Designing a minibinder against SigY

The target is RNA polymerase sigma factor SigY, from Eubacteriales.

Target sequence: MNEDQLIKEAQNGNKSALNTLILNNYPILKGYVIKLTGNLDEASDVINDTVVKICVNINKYKPTGKFSTWIIAIATNVYRDSLKKRKRFVSIEGYDEASPTLIEDEVLTKMNYEEVMHILKELPYEKRTVFILKHYYNYKYEEIATILNCPIGTVRSRLHNCIKDILKKLEGGK

Starting binder: MDEEVKKFLKEFKKASASNRREVQNKYFNKLSLDKQEKAVDILLKFKSESGYSSITDEEIDELA

The two are predicted to dock like this:
């Protein structure tokens, strides 16, 4: 059953089709959220909340683009909202505290990006999200603007500023 | 063909950290946004793997 058929079945109440649809897209969702959060425990919470929102909102999905793009947009919104809650309650602790060191299979396969993840963690949310979507997921500027619900000119300026910030961090390395 | 990107990358890896600001001004800032993106993506790849000094000119020519 192809993805379009799974979507139609899930919208018609077929829970098995919905579960298959989520499972097929889970690697993309997980990879994105891990890059976005930089923390496996936080990533797990964002992923779980995103899956719930997919289930609740599947009837609202319109197949005007890739289903994965819709999932990525939901995950981005979930993460953004979690940052707002953190700022309200524990803004002084900051985002830069050390993560738990427990290693999972997925972490080992992604160690190539460890240094890059550190650089991205230092960026504000707006720059970090644009860079991840553009460079790791190859979304066009128009698609990024839709995912982030902002003007395309904002996407271009955030990416330009992000590139400069990253290069500044890279100039000191060996 | 991204000869401008190749030139920047080769100069960047040769430069010491103190000279990289000058390399950026001379070669990077004049690149279009798309070329700047490609250059930074390649630098991030080598930063995450082995560092800039390990990049060969042949690897740059293949990636750029």

Every structure and effect described here is a computer prediction of how the two proteins meet, not a measurement.

1. Q: What happens with glutamine in place of the binder's Glu37 and methionine in place of its Leu43, both in helix 3?

A: The pair is predicted to be very damaging, leaving no reliable pose. Glu37 had a salt bridge to the target's Lys134 and a hydrogen bond to Tyr141, while Leu43 lay against target Leu170. Either edit could be responsible, and the starting design remains the baseline.

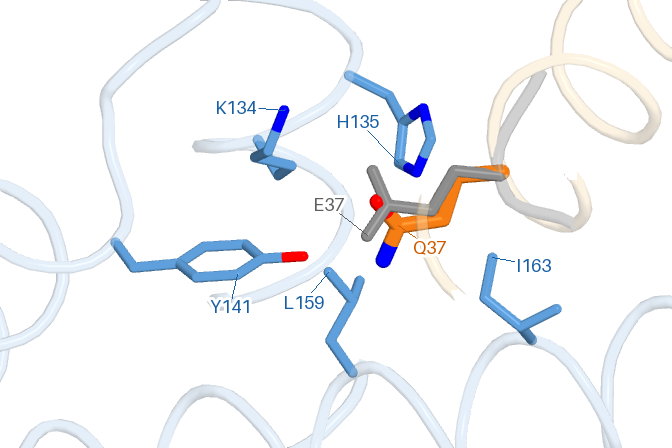
Glutamine in place of Glu37, laid onto the earlier pose near Lys134, His135 and Tyr141, with the old side chain gray, the new one orange and target residues blue. Throughout, dashed lines are the polar contacts of just the one model drawn; the discussion ignores those that don't recur across predictions.

2. Q: What about tryptophan in place of Leu33, in helix 3?

A: This is expected to hurt badly, and the binder can no longer be placed with confidence. Leucine rested on the target's His160, where a bulky double ring may not fit.

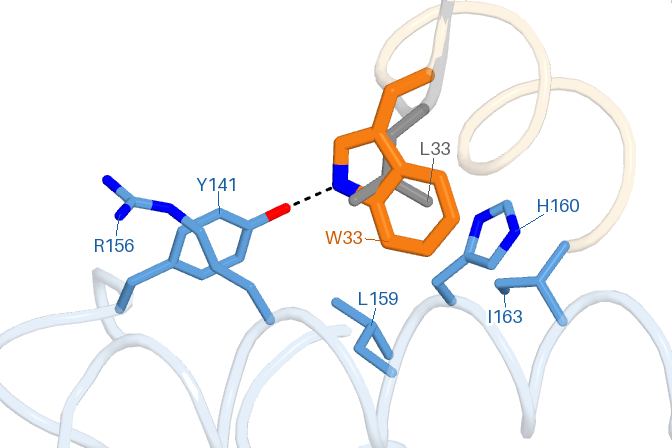
Tryptophan in place of Leu33, with target Arg156, Leu159, His160 and Ile163.

3. Q: How does glutamate in place of Arg21, in helix 2, fare?

A: It is predicted to be advantageous and becomes the baseline. The charge reversal trades a salt bridge with target Glu171 for one with target Lys168. Binder Phe12 also reaches target Leu170, so some of the benefit may come from how the whole binder settles.

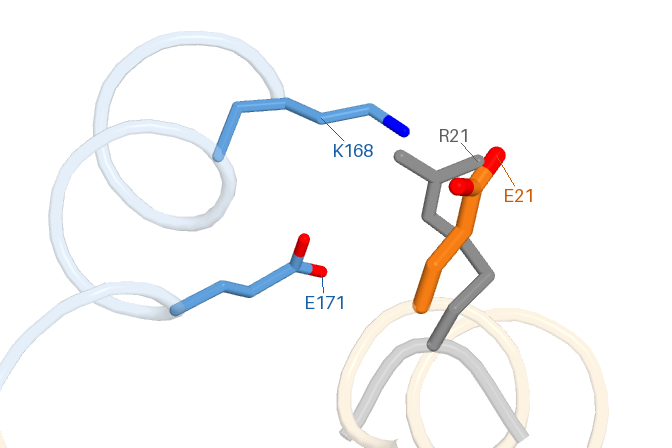
Glutamate in place of Arg21, with target Lys168 and Glu171.

4. Q: What does tyrosine in place of Gly51, in the loop after helix 3, do?

A: The variant is predicted to bind more weakly. The ring packs against target Lys174, which glycine only grazed, but the binder's salt bridges from Glu21 and Glu37 disappear. The loop may depend on glycine's flexibility.

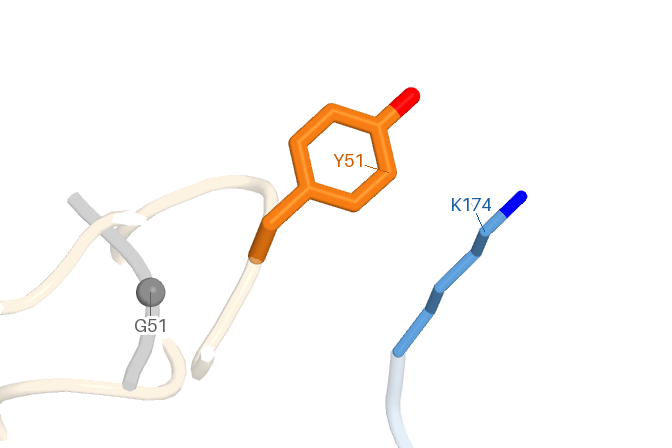
Tyrosine in place of Gly51, with target Lys174.

5. Q: Suppose we put lysine in place of Glu21, methionine in place of Gln36 and methionine in place of Tyr52?

A: The combination is predicted to be severely damaging, with no trustworthy pose. Lysine cannot keep the salt bridge to target Lys168, and methionine lacks the ring that lay against target Leu170, Gly173 and Lys174. Gln36 had little contact to lose, but the three effects cannot be separated.

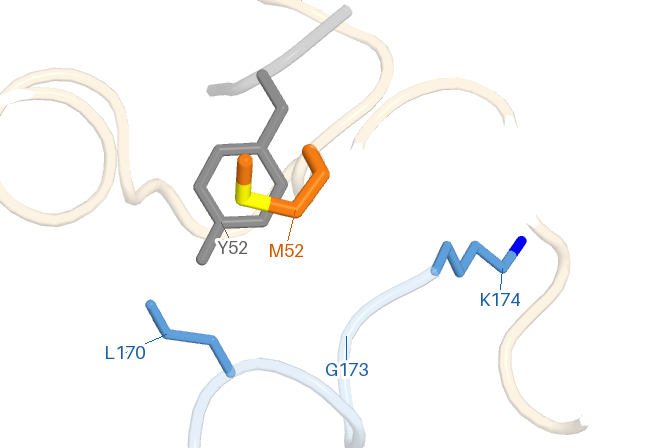
Methionine in place of Tyr52, with target Leu170, Gly173 and Lys174.

6. Q: What follows from leucine in place of Asp41, in helix 3?

A: This variant is predicted to bind more tightly, and it is the new baseline. Aspartate hydrogen-bonded to target His135, whereas leucine packs against both His135 and Phe131. Covering these rings with a nonpolar side chain apparently outweighs losing that bond and the salt bridge from binder Glu37 to target Lys134.

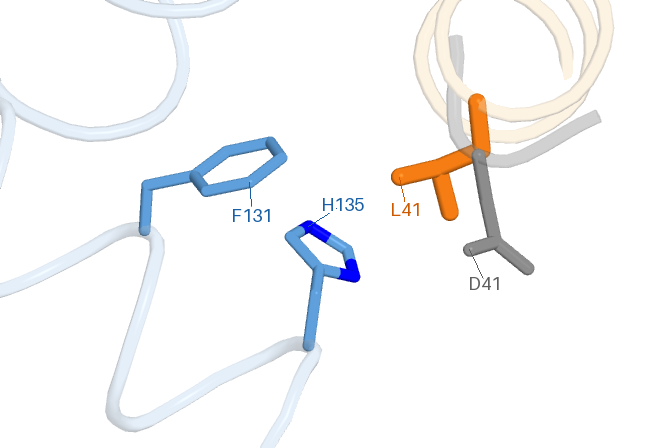
Leucine in place of Asp41, with target Phe131 and His135.

7. Q: And aspartate in place of Glu21, lysine in place of Gln36 and leucine in place of Val40?

A: Together they are expected to hurt a great deal. Lys36 now meets target Ile163 and Leu40 extends to target Leu167, but Asp21 sits near the like charge of target Glu171. Repulsion or crowding could each account for the result.

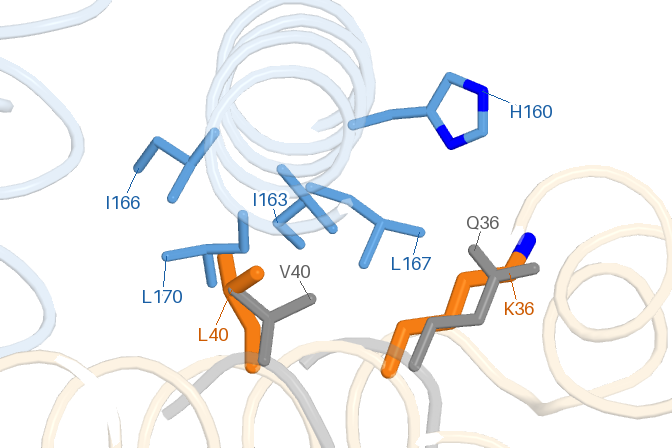
Leucine in place of Val40 and lysine in place of Gln36, with target His160, Ile163, Ile166 and Leu167.

8. Q: What is the effect of glutamate in place of Tyr52, in the loop?

A: The edit is predicted to be damaging. Tyrosine packed against the target's last few residues and hydrogen-bonded to the backbone of Leu170, which glutamate hardly reaches. Binder Arg20 also loses its bonds to the target backbone, suggesting that the ring helps steady this end of the interface.

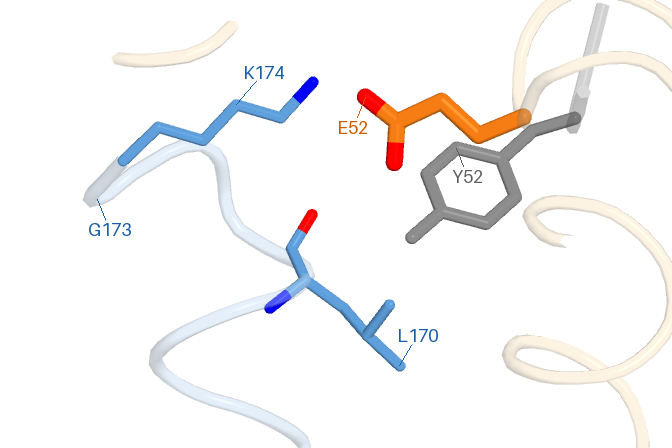
Glutamate in place of Tyr52, with target Leu170, Gly173 and Lys174.

9. Q: How about proline in place of Glu49, in the same loop?

A: It is predicted to be tolerated, with little change, so the baseline stands. Glutamate had no consistent partner, while proline rests on target Glu115. That gain may be offset by a lost backbone bond between binder Tyr52 and target Lys174.

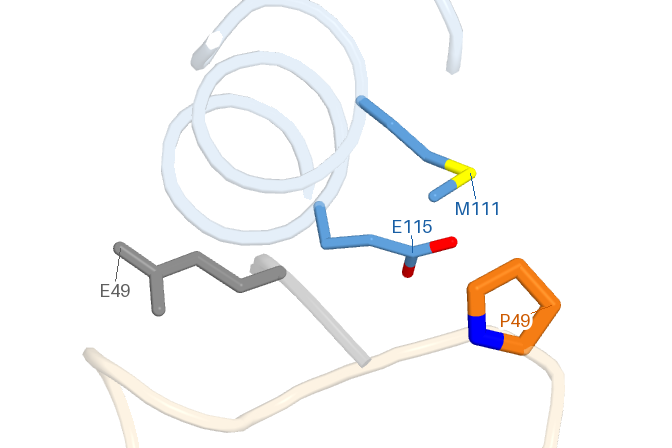
Proline in place of Glu49, with the old binder laid onto the new pose near target Met111 and Glu115.

10. Q: What comes of arginine in place of the loop's Lys47?

A: Predicted binding is about the same, and the edit is not kept. Both long, positive side chains lie against target Leu170 and form a salt bridge with target Glu115. Arginine's added contact with target Gly173 seems to count for little.

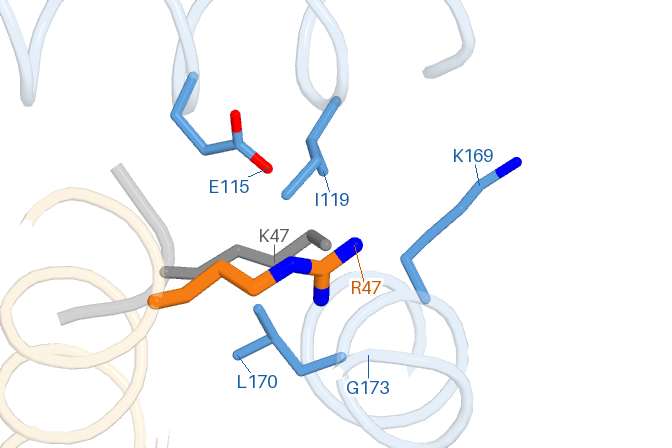
Arginine in place of Lys47, with target Glu115, Leu170 and Gly173.

11. Q: What if helix 3 has phenylalanine in place of Leu43?

A: The variant is predicted to bind far more weakly. The ring presses on target Leu170, which leucine only brushed in the baseline, but binder Ala17 and Arg20 lose contacts with the target's tail. The extra bulk probably pushes that segment out of position.

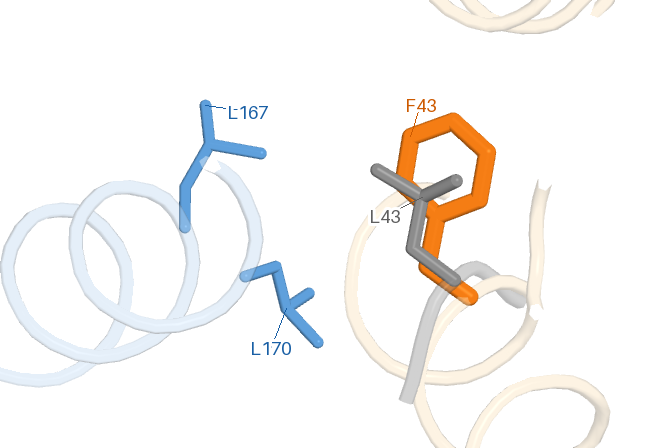
Phenylalanine in place of Leu43, with target Leu167 and Leu170.

12. Q: Now consider arginine in place of Gln24, in helix 2, with glutamate in place of Leu33. What happens?

A: The pair is expected to help, and both edits enter the baseline. Arg24 keeps glutamine's contact with target Leu167 and adds a salt bridge to Glu171, despite lying near the positive Lys168. Glu33 rests on target His160 as leucine did. The bridge is a plausible cause, though neither edit is tested alone.

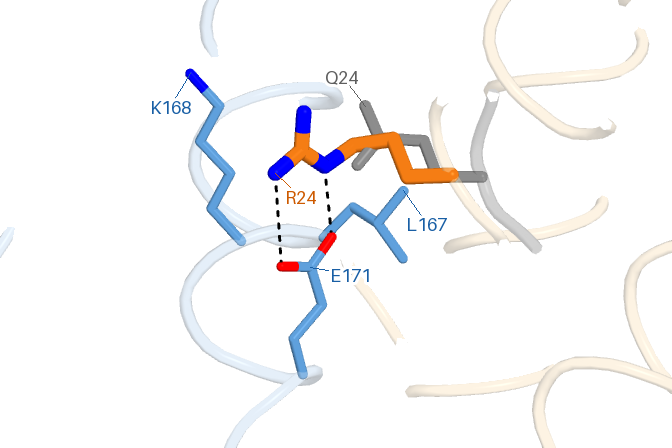
Arginine in place of Gln24, with target Leu167, Lys168 and Glu171.

13. Q: What do arginine in place of Lys47, valine in place of Ser48 and proline in place of Glu49 do together?

A: The trio is predicted to be advantageous and is carried forward. Lys47 lay against target Leu170; Arg47 adds a salt bridge to Glu115 and hydrogen bonds to the backbone of Leu170 and Gly172. Val48 and Pro49 cover target Met111, and although serine's bond to target Asn112 is gone, the backbone of binder residues 44, 45 and 47 now bonds to that residue. Arginine and proline each changed little on an earlier baseline, so the gain may need valine or the combination.

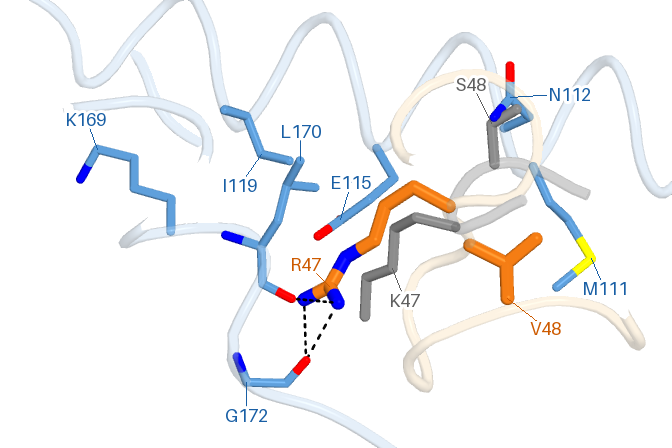
Arginine in place of Lys47 and valine in place of Ser48, with target Met111, Asn112, Glu115 and Leu170.

14. Q: How does the binder fare with leucine in place of Gln36 and phenylalanine in place of Tyr52?

A: It is predicted to bind more weakly. Position 36 stays at the fringe of the interface. Phe52 still meets target Leu170, but tyrosine's hydrogen bond to that backbone is lost, as is the salt bridge from binder Arg47. The missing hydroxyl may be the cause, though Leu36 could contribute.

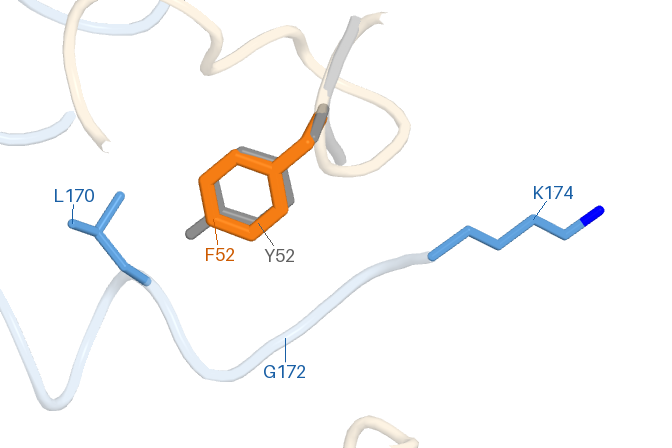
Phenylalanine in place of Tyr52, with target Leu170, Gly172 and Lys174.

15. Q: What about valine in place of Leu41 and isoleucine in place of Val48?

A: These edits are expected to hurt. Val41 still touches target Phe131 and His135, but Ile48 loses valine's contact with target Met111, and binder Arg47 gives up hydrogen bonds to target Asn112 and Leu170. The side chains remain nonpolar, so shape probably matters at one or both sites.

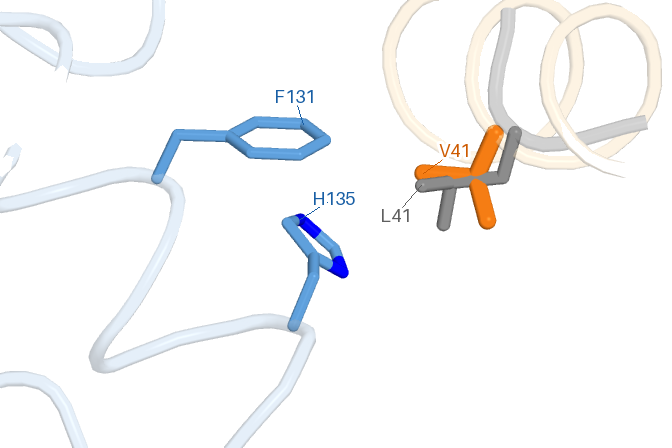
Valine in place of Leu41, with target Phe131 and His135.

16. Q: What results from lysine in place of Arg20, tyrosine in place of Arg47 and aspartate in place of Gly51?

A: The set is predicted to be highly damaging. Lys20 and Tyr47 still pack against the target, but both arginines' hydrogen bonds vanish, along with the salt bridge to target Glu115. Asp51 finds no lasting partner, and the loop leaves target Met111. No single edit can be blamed.

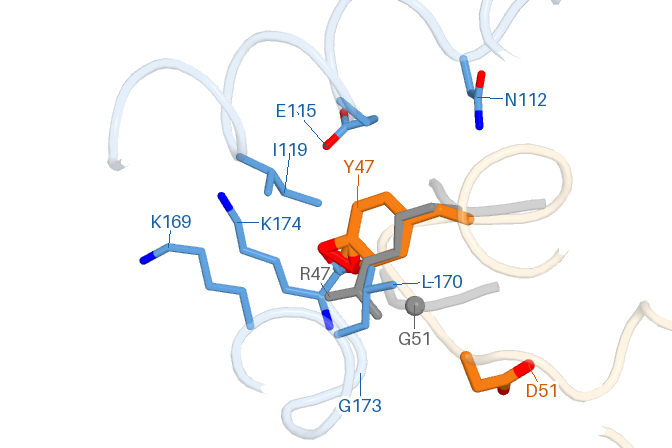
Tyrosine in place of Arg47 and aspartate in place of Gly51, with target Asn112, Glu115, Leu170 and Lys174.

17. Q: What does glutamate in place of Leu44, in helix 3, do?

A: The variant is predicted to bind much more weakly. Leucine sat among target Val116, Phe131, Ile166 and Leu170, whereas glutamate touches only Ile119, and binder Arg47 loses its hydrogen bonds. A charge is probably too costly to bury in this nonpolar pocket.

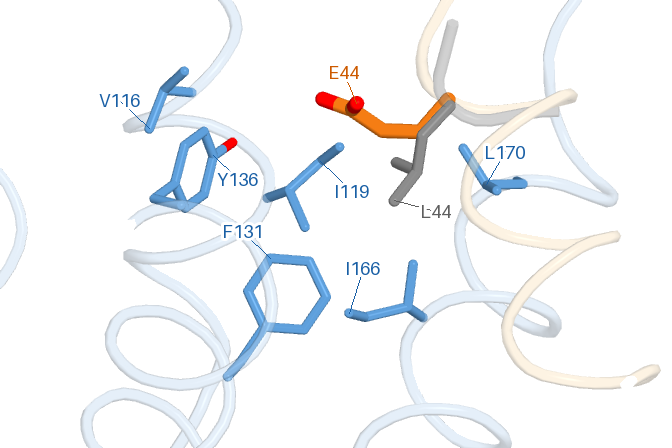
Glutamate in place of Leu44, with target Val116, Ile119, Phe131, Ile166 and Leu170.

The best design is variant 13, which carries Glu21, Arg24, Glu33, Leu41, Arg47, Val48 and Pro49 and is predicted to bind far more tightly than the start.

Final binder: MDEEVKKFLKEFKKASASNREEVRNKYFNKLSEDKQEKAVLILLKFRVPSGYSSITDEEIDELA

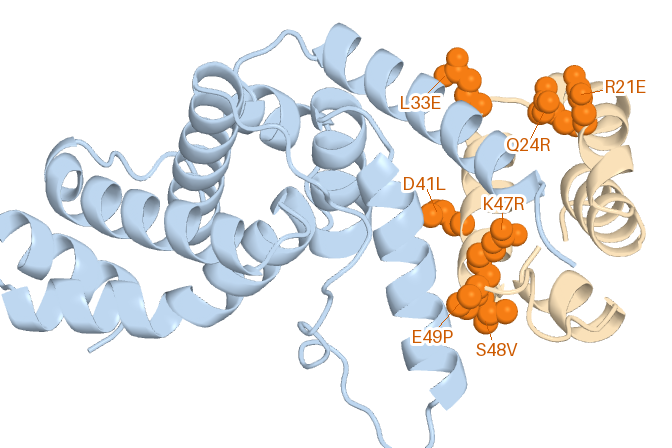
The final complex, with the target pale blue, the binder pale orange and side chains that differ from the start as orange spheres.

The predictions favor a nonpolar core of moderately sized side chains. Binder Val40, Leu41, Leu43 and Leu44 cover the target's Phe131, Ile163, Ile166 and Leu170, while binder Phe8, Phe12 and Phe28 meet target Leu167.

Around that core, they favor arginines at binder positions 20, 24 and 47, which reach the target's Glu171, Glu115 and tail backbone. Glutamate is preferred to arginine at 21, although its salt bridge does not persist. In the loop, the models favor Val48 and Pro49 over target Met111, glycine at 51, and tyrosine at 52, where it offers target Leu170 both a ring and a hydrogen bond.

They argue against large rings at binder positions 33, 43 and 51, and against a negative charge at 41, 44 or 52. A new contact is expected to be a poor trade when it costs the hydrogen bonds that hold the target's tail.